The starting design is an 85-residue helical minibinder modelled against a MarR family transcriptional regulator from Pseudomonadota. All the structures and binding outcomes here are computed, and none has been measured.

Target sequence: MTRAQWAILIWLERQPGISQKELSEILEVEPITVARLIDRLEARGMVERRPDPRDRRIWRLHLLPPARDVLLEIDDHRADMTRIVTEGIDENSIEIMTEALMRMKATLTQEAHTSRRGPDPIVTETREAV

Starting design: SLEEEARALIERYAAEGERVAEEAARRLGPEEREKFREFFRLVKRKLEELVEEAGPRVSDMMVFMIQEFFKDLLFEARRYIRRNS

Computed backbone of the complex, before any changes:
Amino acid sequence: MTRAQWAILIWLERQPGISQKELSEILEVEPITVARLIDRLEARGMVERRPDPRDRRIWRLHLLPPARDVLLEIDDHRADMTRIVTEGIDENSIEIMTEALMRMKATLTQEAHTSRRGPDPIVTETREAV
Amino acid sequence: SLEEEARALIERYAAEGERVAEEAARRLGPEEREKFREFFRLVKRKLEELVEEAGPRVSDMMVFMIQEFFKDLLFEARRYIRRNS
């Protein structure tokens, strides 16, 4: 599974039923790129497309049960990363960033349904070569 | 390698941290520049140590988590600057 696919799963957890168009706007990637990633996730049984009942040109995206295990793993890694980085930094010596770090430690379990900015946009479409 | 990618990612986001420090200096006062720089240097060092300890065990998940951690950190730092300027 790719980093772009993990990013999509995170967004779908936060906003179940988000449209493919809305997702492409949030990720700042071309719609065809999102469609291809959704095809792969659908083939893995992680996501399904449902037509919007009011406009069948709109695909609404929903997580399927197998995605839950992947999202739990992601949440565990995220919590570990935050703990490791913040544990080694004394917030009293860097007062300005104390609030930012405390919010990051607290928000990992609270990010569902917030307007918090999501995972990195899919950058592989814009790379020339490396 | 994933190690090289993680190190490059850390360097790229550290450069973003320098731009945030300059924004803090402009909007909050020039004394804020070094406070933000010191913070981002500590985070950079911590993530570099994490990558070094993992070595060949650096995974795509670890690279993704480093990326997401920096994005969240930069977002919160910019939010802090807006709210206090």

The binder's second helix lies along the target from Met81 to Leu101. Its third helix reaches the target's Trp6, His77 and Met104 and several arginines, while its first contributes a salt bridge to the target's Arg3. Each design below changes the binder and is compared with the parent sequence, meaning the best one so far.

Problem. Only swaps that improve predicted binding are worth keeping. Does methionine in place of Lys35 qualify?

Solution. It doesn't; predicted binding is about flat. Both side chains rest on the target's Ile96 from the second helix, and the binder's Glu32 now joins them. A flexible carbon chain seems sufficient here, with or without a charge.

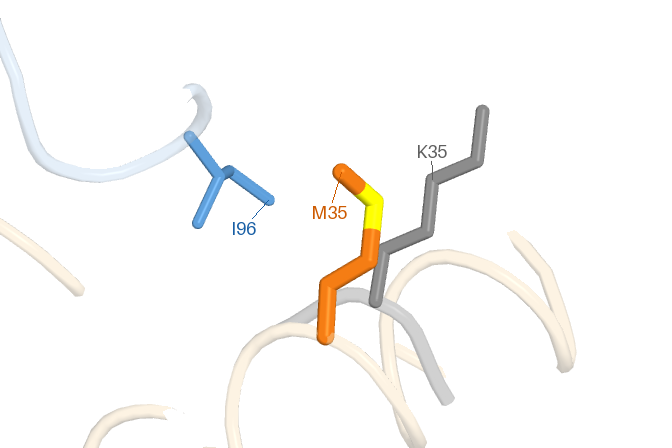
Methionine in place of Lys35 beside the target's Ile96, with the old side chain gray, the new one orange and target residues blue. Only one of the repeated predictions is pictured each time, with dashes for its possible hydrogen bonds; only those that persist from model to model count as bonds in the text.

Problem. Which way does predicted affinity move with glutamate in place of Met61?

Solution. Sharply downward. Methionine, on the third helix, nestles against the target's Trp6, Ile74 and His77. The variant yields no reliable pose to inspect, but a charge is probably costly in this largely nonpolar pocket.

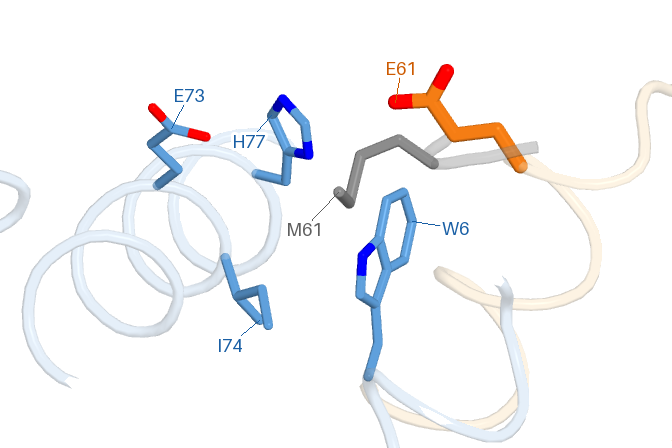
Glutamate in place of Met61, with the target's Trp6, Glu73, Ile74 and His77.

Problem. Is the design with valine in place of Phe36 predicted to bind more poorly than the parent sequence?

Solution. No, it is predicted to be roughly equivalent. The ring on the second helix covers the target's Ile96 and Met97, whereas valine only grazes Ile96. That extra coverage apparently matters little.

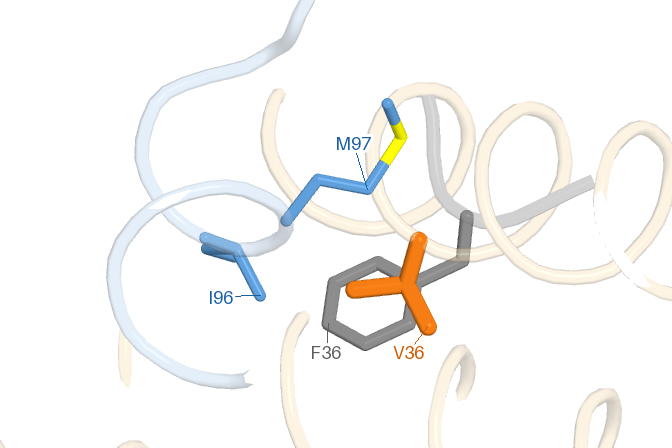
Valine in place of Phe36, with the target's Ile96 and Met97.

Problem. Would you expect arginine in place of Glu76 to destabilise the complex?

Solution. Yes, the modelled complex is greatly destabilised. Glutamate, on the third helix, forms salt bridges with the target's Arg103 and Arg116. Arginine loses them and lies against the target's Met104 and Thr107 as the binder shifts position. Reversing the charge probably turns attraction into repulsion.

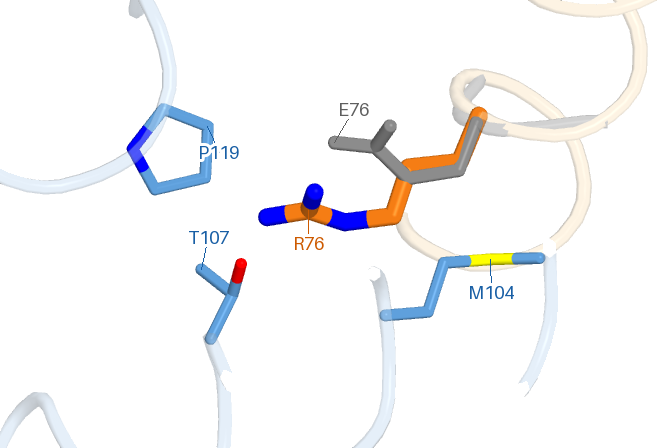
Arginine in place of Glu76 in superimposed models, with the target's Met104, Thr107 and Pro119.

Problem. Determine whether predicted binding rises with lysine in place of Glu5.

Solution. No, it is predicted to fall steeply. Glu5 ties the first helix to the target's Arg3 through a salt bridge, and with lysine the binder cannot be placed with confidence. Setting one positive charge against another is a likely cause.

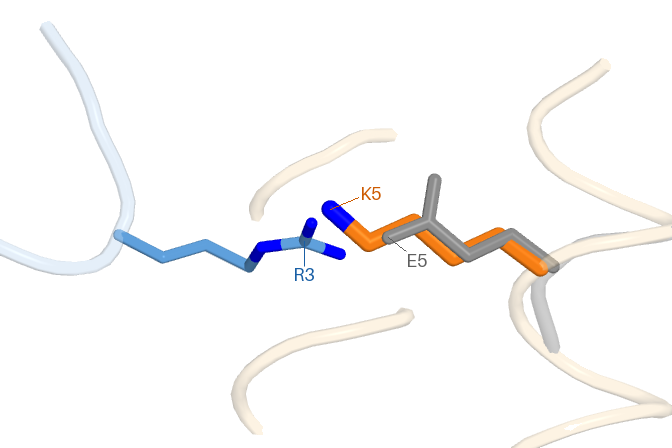
Lysine in place of Glu5 in superimposed models, with the target's Arg3.

Problem. Does proline in place of Met62 qualify as an improvement in predicted binding?

Solution. It doesn't; predicted binding goes down. Either residue merely brushes the target's Met81, and the binder's Asp72 even gains a salt bridge to the target's Arg78, so contacts do not explain the loss. Proline lacks a backbone amide hydrogen and may strain the third helix.

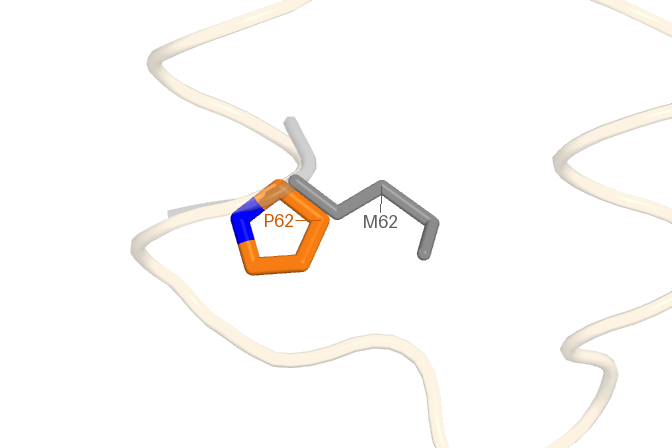
Proline in place of Met62, with no target residue near enough to draw.

Problem. Which direction does predicted affinity take with glutamate in place of Leu50?

Solution. Upward in the model, and this design becomes the parent sequence. Leucine, on the second helix, touches the target's Met81. Glutamate lies against the target's Ile84 instead, and the binder's Leu47 takes up Met81. No salt bridge appears, so the reason is uncertain; glutamate may suit a partly exposed site, packing with its stem while its charge stays in water.

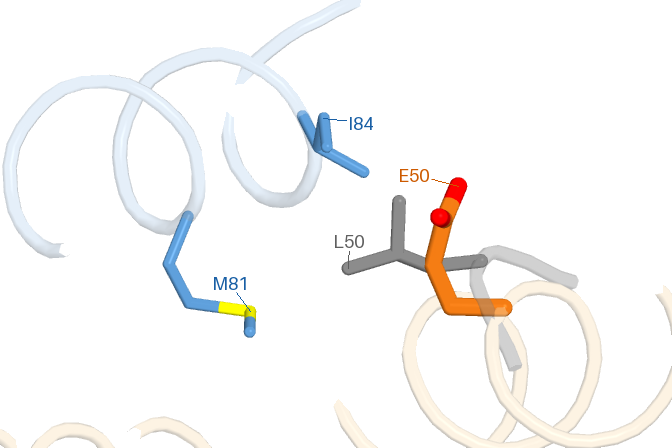
Glutamate in place of Leu50, with the target's Met81 and Ile84.

Problem. Is the design with glutamate in place of Gln67 and tyrosine in place of Phe69 a poorer predicted binder?

Solution. No, it is predicted to bind better, and both third-helix swaps carry forward. Tyrosine keeps phenylalanine's contacts with the target's Met81, Thr82, Val85 and Met104, reaches Arg78 and hydrogen-bonds to Thr82. Gln67 only skims the target's Ile122, and Glu67 has no lasting partner. The binder's Asp72 also pairs with the target's Arg14. The new hydrogen bond is an appealing explanation, but neither swap can be credited alone.

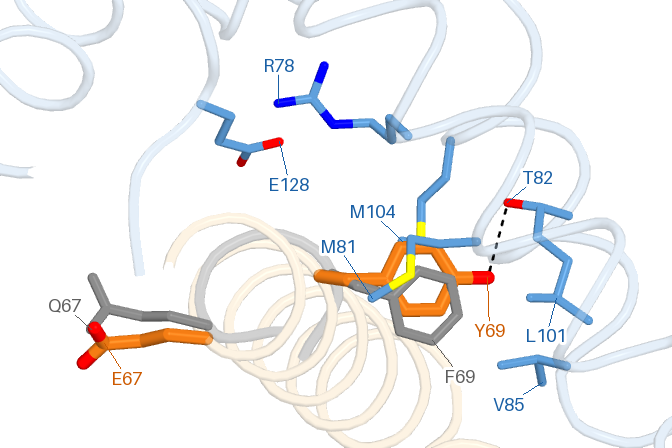
Glutamate in place of Gln67 and tyrosine in place of Phe69, with target residues including Arg78, Met81, Thr82, Val85 and Met104.

Problem. Would you expect tyrosine in place of Leu2 to destabilise the complex?

Solution. Yes, the complex is predicted to be less stable. Both residues, at the start of the first helix, hardly meet the target's Arg3. Elsewhere, some packing is gained while the binder's Lys46 loses a hydrogen bond to the backbone of the target's Glu87. These scattered changes offer no clear cause.

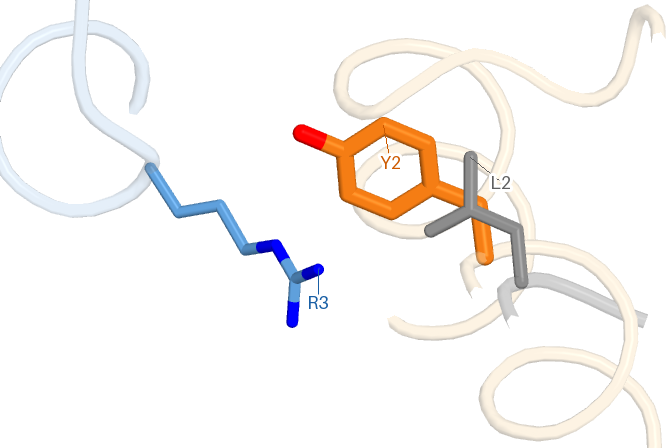
Tyrosine in place of Leu2, with the target's Arg3.

Problem. Determine whether predicted binding rises with leucine in place of Phe64.

Solution. No, predicted binding falls a long way. From the third helix, the ring spans the target's Arg3, Trp6, Ala7 and Ile10. Leucine misses Ala7, the binder moves, and its Asp60 and Met61 both leave the target's Trp6. The broad, flat ring seems to seat this whole region in a way a smaller hydrophobic group cannot.

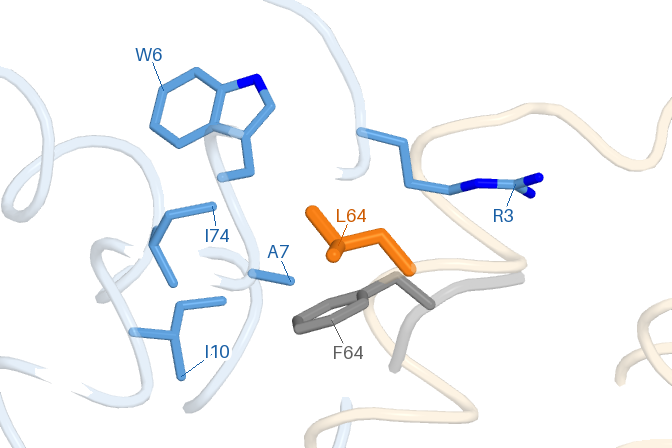
Leucine in place of Phe64, with the target's Arg3, Trp6, Ala7, Ile10 and Ile74.

Problem. Does glycine in place of Ala25 earn a place by improving predicted binding?

Solution. It does; predicted binding goes up, and the swap joins the parent sequence. Neither residue keeps contact with the target from this first-helix position, and the changes elsewhere are losses, including the salt bridge from the binder's Asp72 to the target's Arg14. The contacts leave the gain unexplained.

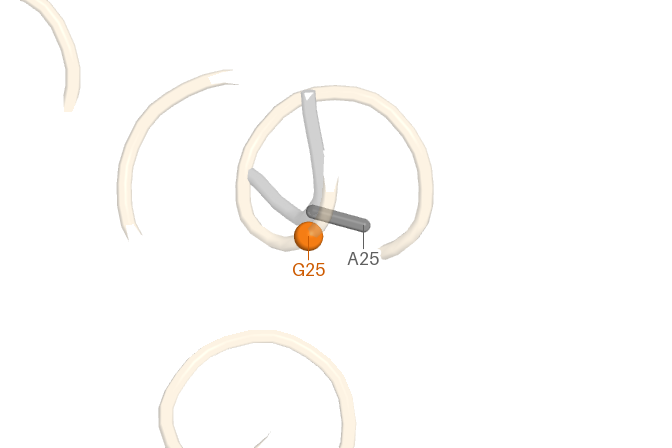
Glycine in place of Ala25, with no target residue within drawing range.

Problem. Where does predicted affinity go with phenylalanine in place of Met61?

Solution. Nowhere much; it stays about level in the model, so methionine remains. The ring meets the same target residues, Trp6, Ile74 and His77, although the binder's Asp60 slips off Trp6. The pocket appears to accept either large nonpolar side chain.

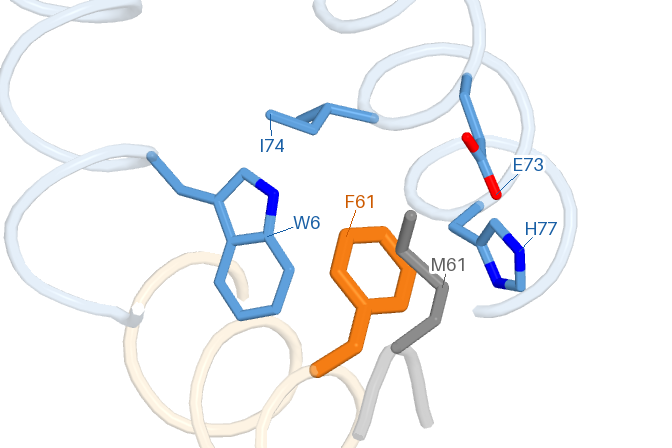
Phenylalanine in place of Met61, with the target's Trp6, Glu73, Ile74 and His77.

Problem. Is the design with leucine in place of Glu50 a poorer predicted binder than the parent sequence?

Solution. Yes, it is predicted to be poorer. The restored leucine touches the target's Ile84 just as glutamate does, but the binder's nearby Lys46 loses its hydrogen bond to the backbone of the target's Glu87. Glutamate may help orient that lysine, though this is only an inference.

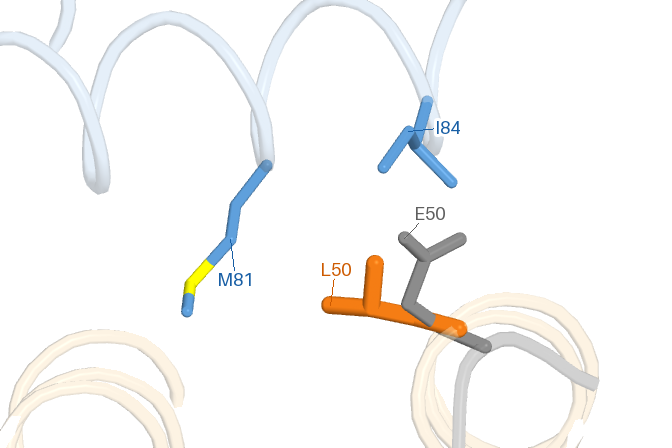
Leucine in place of Glu50, with the target's Met81 and Ile84.

Problem. Would you expect aspartate in place of Glu23, together with leucine in place of Glu50, to destabilise the complex?

Solution. No, predicted stability stays about the same, and neither swap is kept. Position 23, on the first helix, makes no stable target contact with either acid. Leu50 now reaches the target's Met81 as well as Ile84, and the second helix trades several other contacts. Since leucine alone is unfavorable, Asp23 seems to offset it by an unclear route, so the preference for Glu50 depends on context.

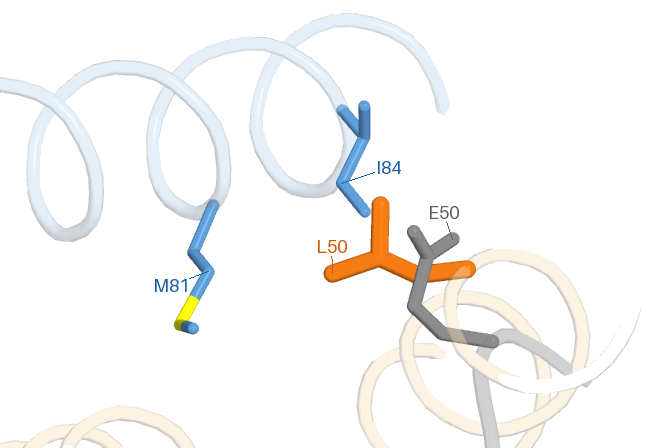
Leucine in place of Glu50, with the target's Met81 and Ile84.

Problem. Determine whether predicted binding rises with glutamate in place of Met61 in the current parent sequence.

Solution. No, it is again predicted to fall sharply. This time there is a pose to examine. Glutamate keeps the target's Trp6 and hydrogen-bonds to His77, but loses Ile74 and sits near the target's negatively charged Glu73. Repulsion and lost nonpolar packing probably outweigh the hydrogen bond, which fits phenylalanine being tolerated here.

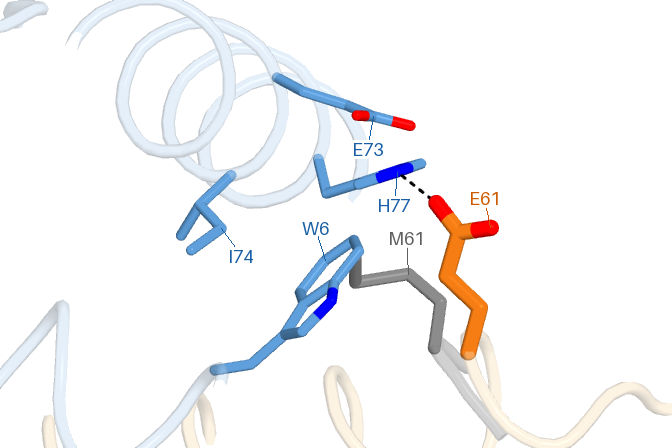
Glutamate in place of Met61, with the target's Trp6, Glu73, Ile74 and His77.

Problem. Does tryptophan in place of Leu73 make the cut by improving predicted binding?

Solution. It doesn't; predicted binding drops heavily. Leucine, on the third helix, rests on the target's Met104, and tryptophan adds Met97, Ala100 and Leu101. However, the binder is displaced, and its Glu38 and Lys46 lose the target's Ser93 and Ile89, respectively. The bulky ring probably wedges the surfaces apart despite touching more residues itself.

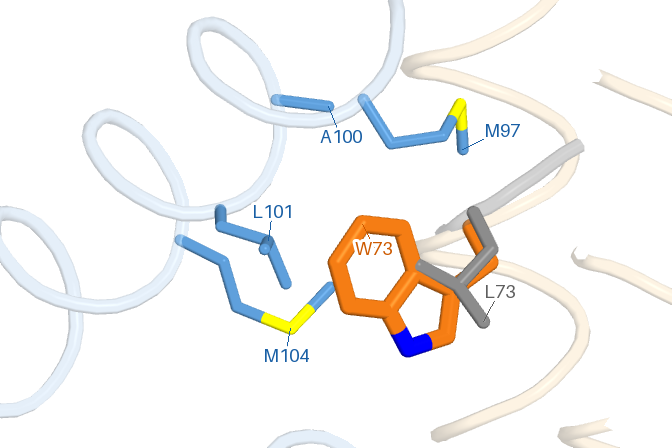
Tryptophan in place of Leu73, with the target's Met97, Ala100, Leu101 and Met104.

Problem. Which way does predicted affinity move with alanine in place of Tyr69?

Solution. Downward in the model. Tyrosine fits among the target's Arg78, Met81, Thr82 and Met104, hydrogen-bonding to Thr82, including its backbone. Alanine scarcely reaches the target's Met81 and Val85. This suggests the large side chain matters, but removing ring and hydroxyl together cannot show what each contributes.

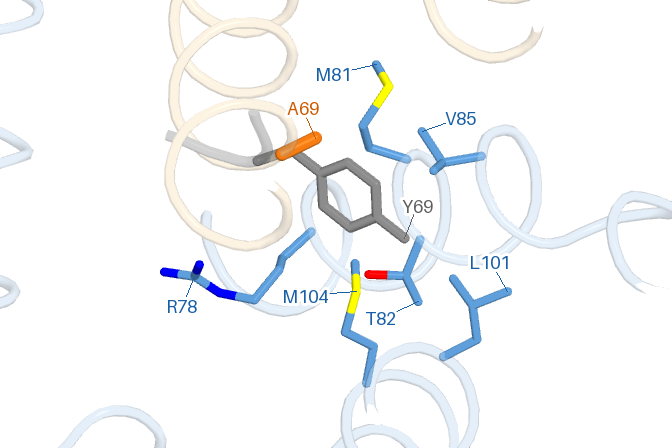
Alanine in place of Tyr69, with the target's Arg78, Met81, Thr82, Val85, Leu101 and Met104.

Problem. Is the design with histidine in place of Asp60 and alanine in place of Asp72 a poorer predicted binder?

Solution. Yes, it is predicted to be far poorer. On the third helix, His60 still touches the target's Trp6 and Ala72 still touches its Met104, but the aspartates' salt bridges to the target's Arg3 and Arg117 are gone. The binder's Glu68 also loses its pairing with Arg117. Lost charge attraction is the likely reason, though the cost cannot be divided between the swaps.

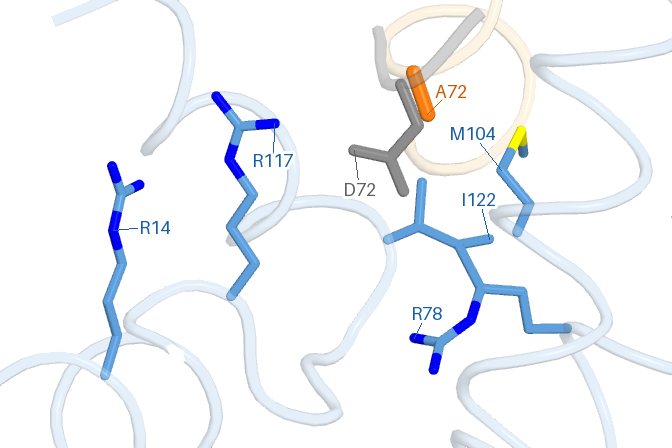
Alanine in place of Asp72, with the target's Arg14, Arg78, Met104, Arg117 and Ile122.

Problem. Would you expect aspartate in place of Met65 to destabilise the complex?

Solution. Yes, the modelled complex is less stable. Methionine stretches from the third helix across the target's His77 and Arg78. Aspartate hydrogen-bonds to His77 and touches the target's Met81, but loses Arg78 and forms no salt bridge with it. A short, charged group probably makes a poor substitute for the long nonpolar one.

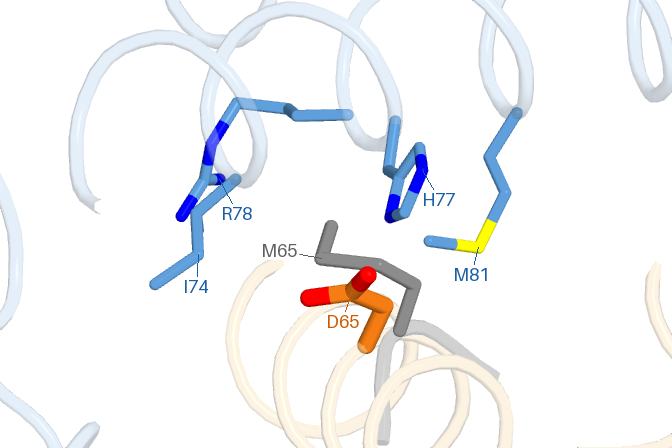
Aspartate in place of Met65, with the target's Ile74, His77, Arg78 and Met81.

The best design overall carries glycine in place of Ala25, glutamate in place of Leu50, glutamate in place of Gln67 and tyrosine in place of Phe69. It is predicted to bind far better than the starting design, and its interface is modelled with confidence.

Final design: SLEEEARALIERYAAEGERVAEEAGRRLGPEEREKFREFFRLVKRKLEEEVEEAGPRVSDMMVFMIEEYFKDLLFEARRYIRRNS

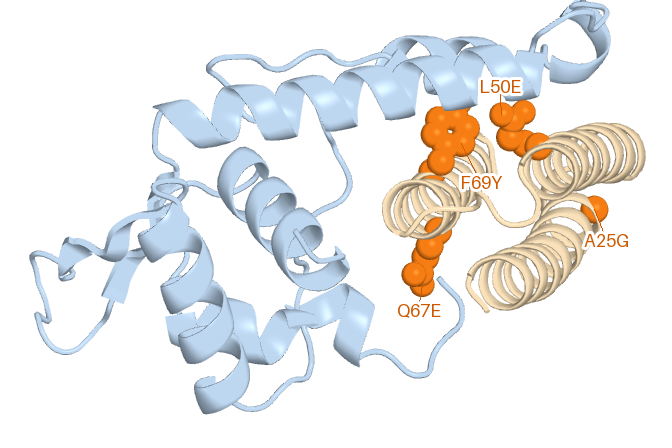
The whole final complex, with the target pale blue, the binder pale orange and side chains that differ from the start as orange spheres.

Against this target, the predictions favor a well-fitted, largely nonpolar face on the binder's third helix. They favor Phe64 over the target's Trp6, Ala7 and Ile10, methionine or phenylalanine at position 61 beside the target's Ile74 and His77, and Met65 along that histidine. Binder position 69 suits a large aromatic residue, with tyrosine able to hydrogen-bond to the target's Thr82, while position 73 suits the modest bulk of leucine against the target's Met104.

Around that face, the predictions favor acids opposite the target's arginines: Glu5 for Arg3, Glu76 for Arg103, and Asp60 and Asp72, tested only together, for Arg3 and Arg117. On the binder's second helix, Glu50 is preferred in most contexts tried, and positions 35 and 36 tolerate some change. Gly25 is favored for reasons the interface does not reveal.

The predictions argue against positive charges at binder positions 5 and 76, acids at 61 and 65, shrinking Phe64 or Tyr69, tryptophan at 73, tyrosine at 2 and proline at 62. An added contact or hydrogen bond is not enough if it comes at the expense of overall fit.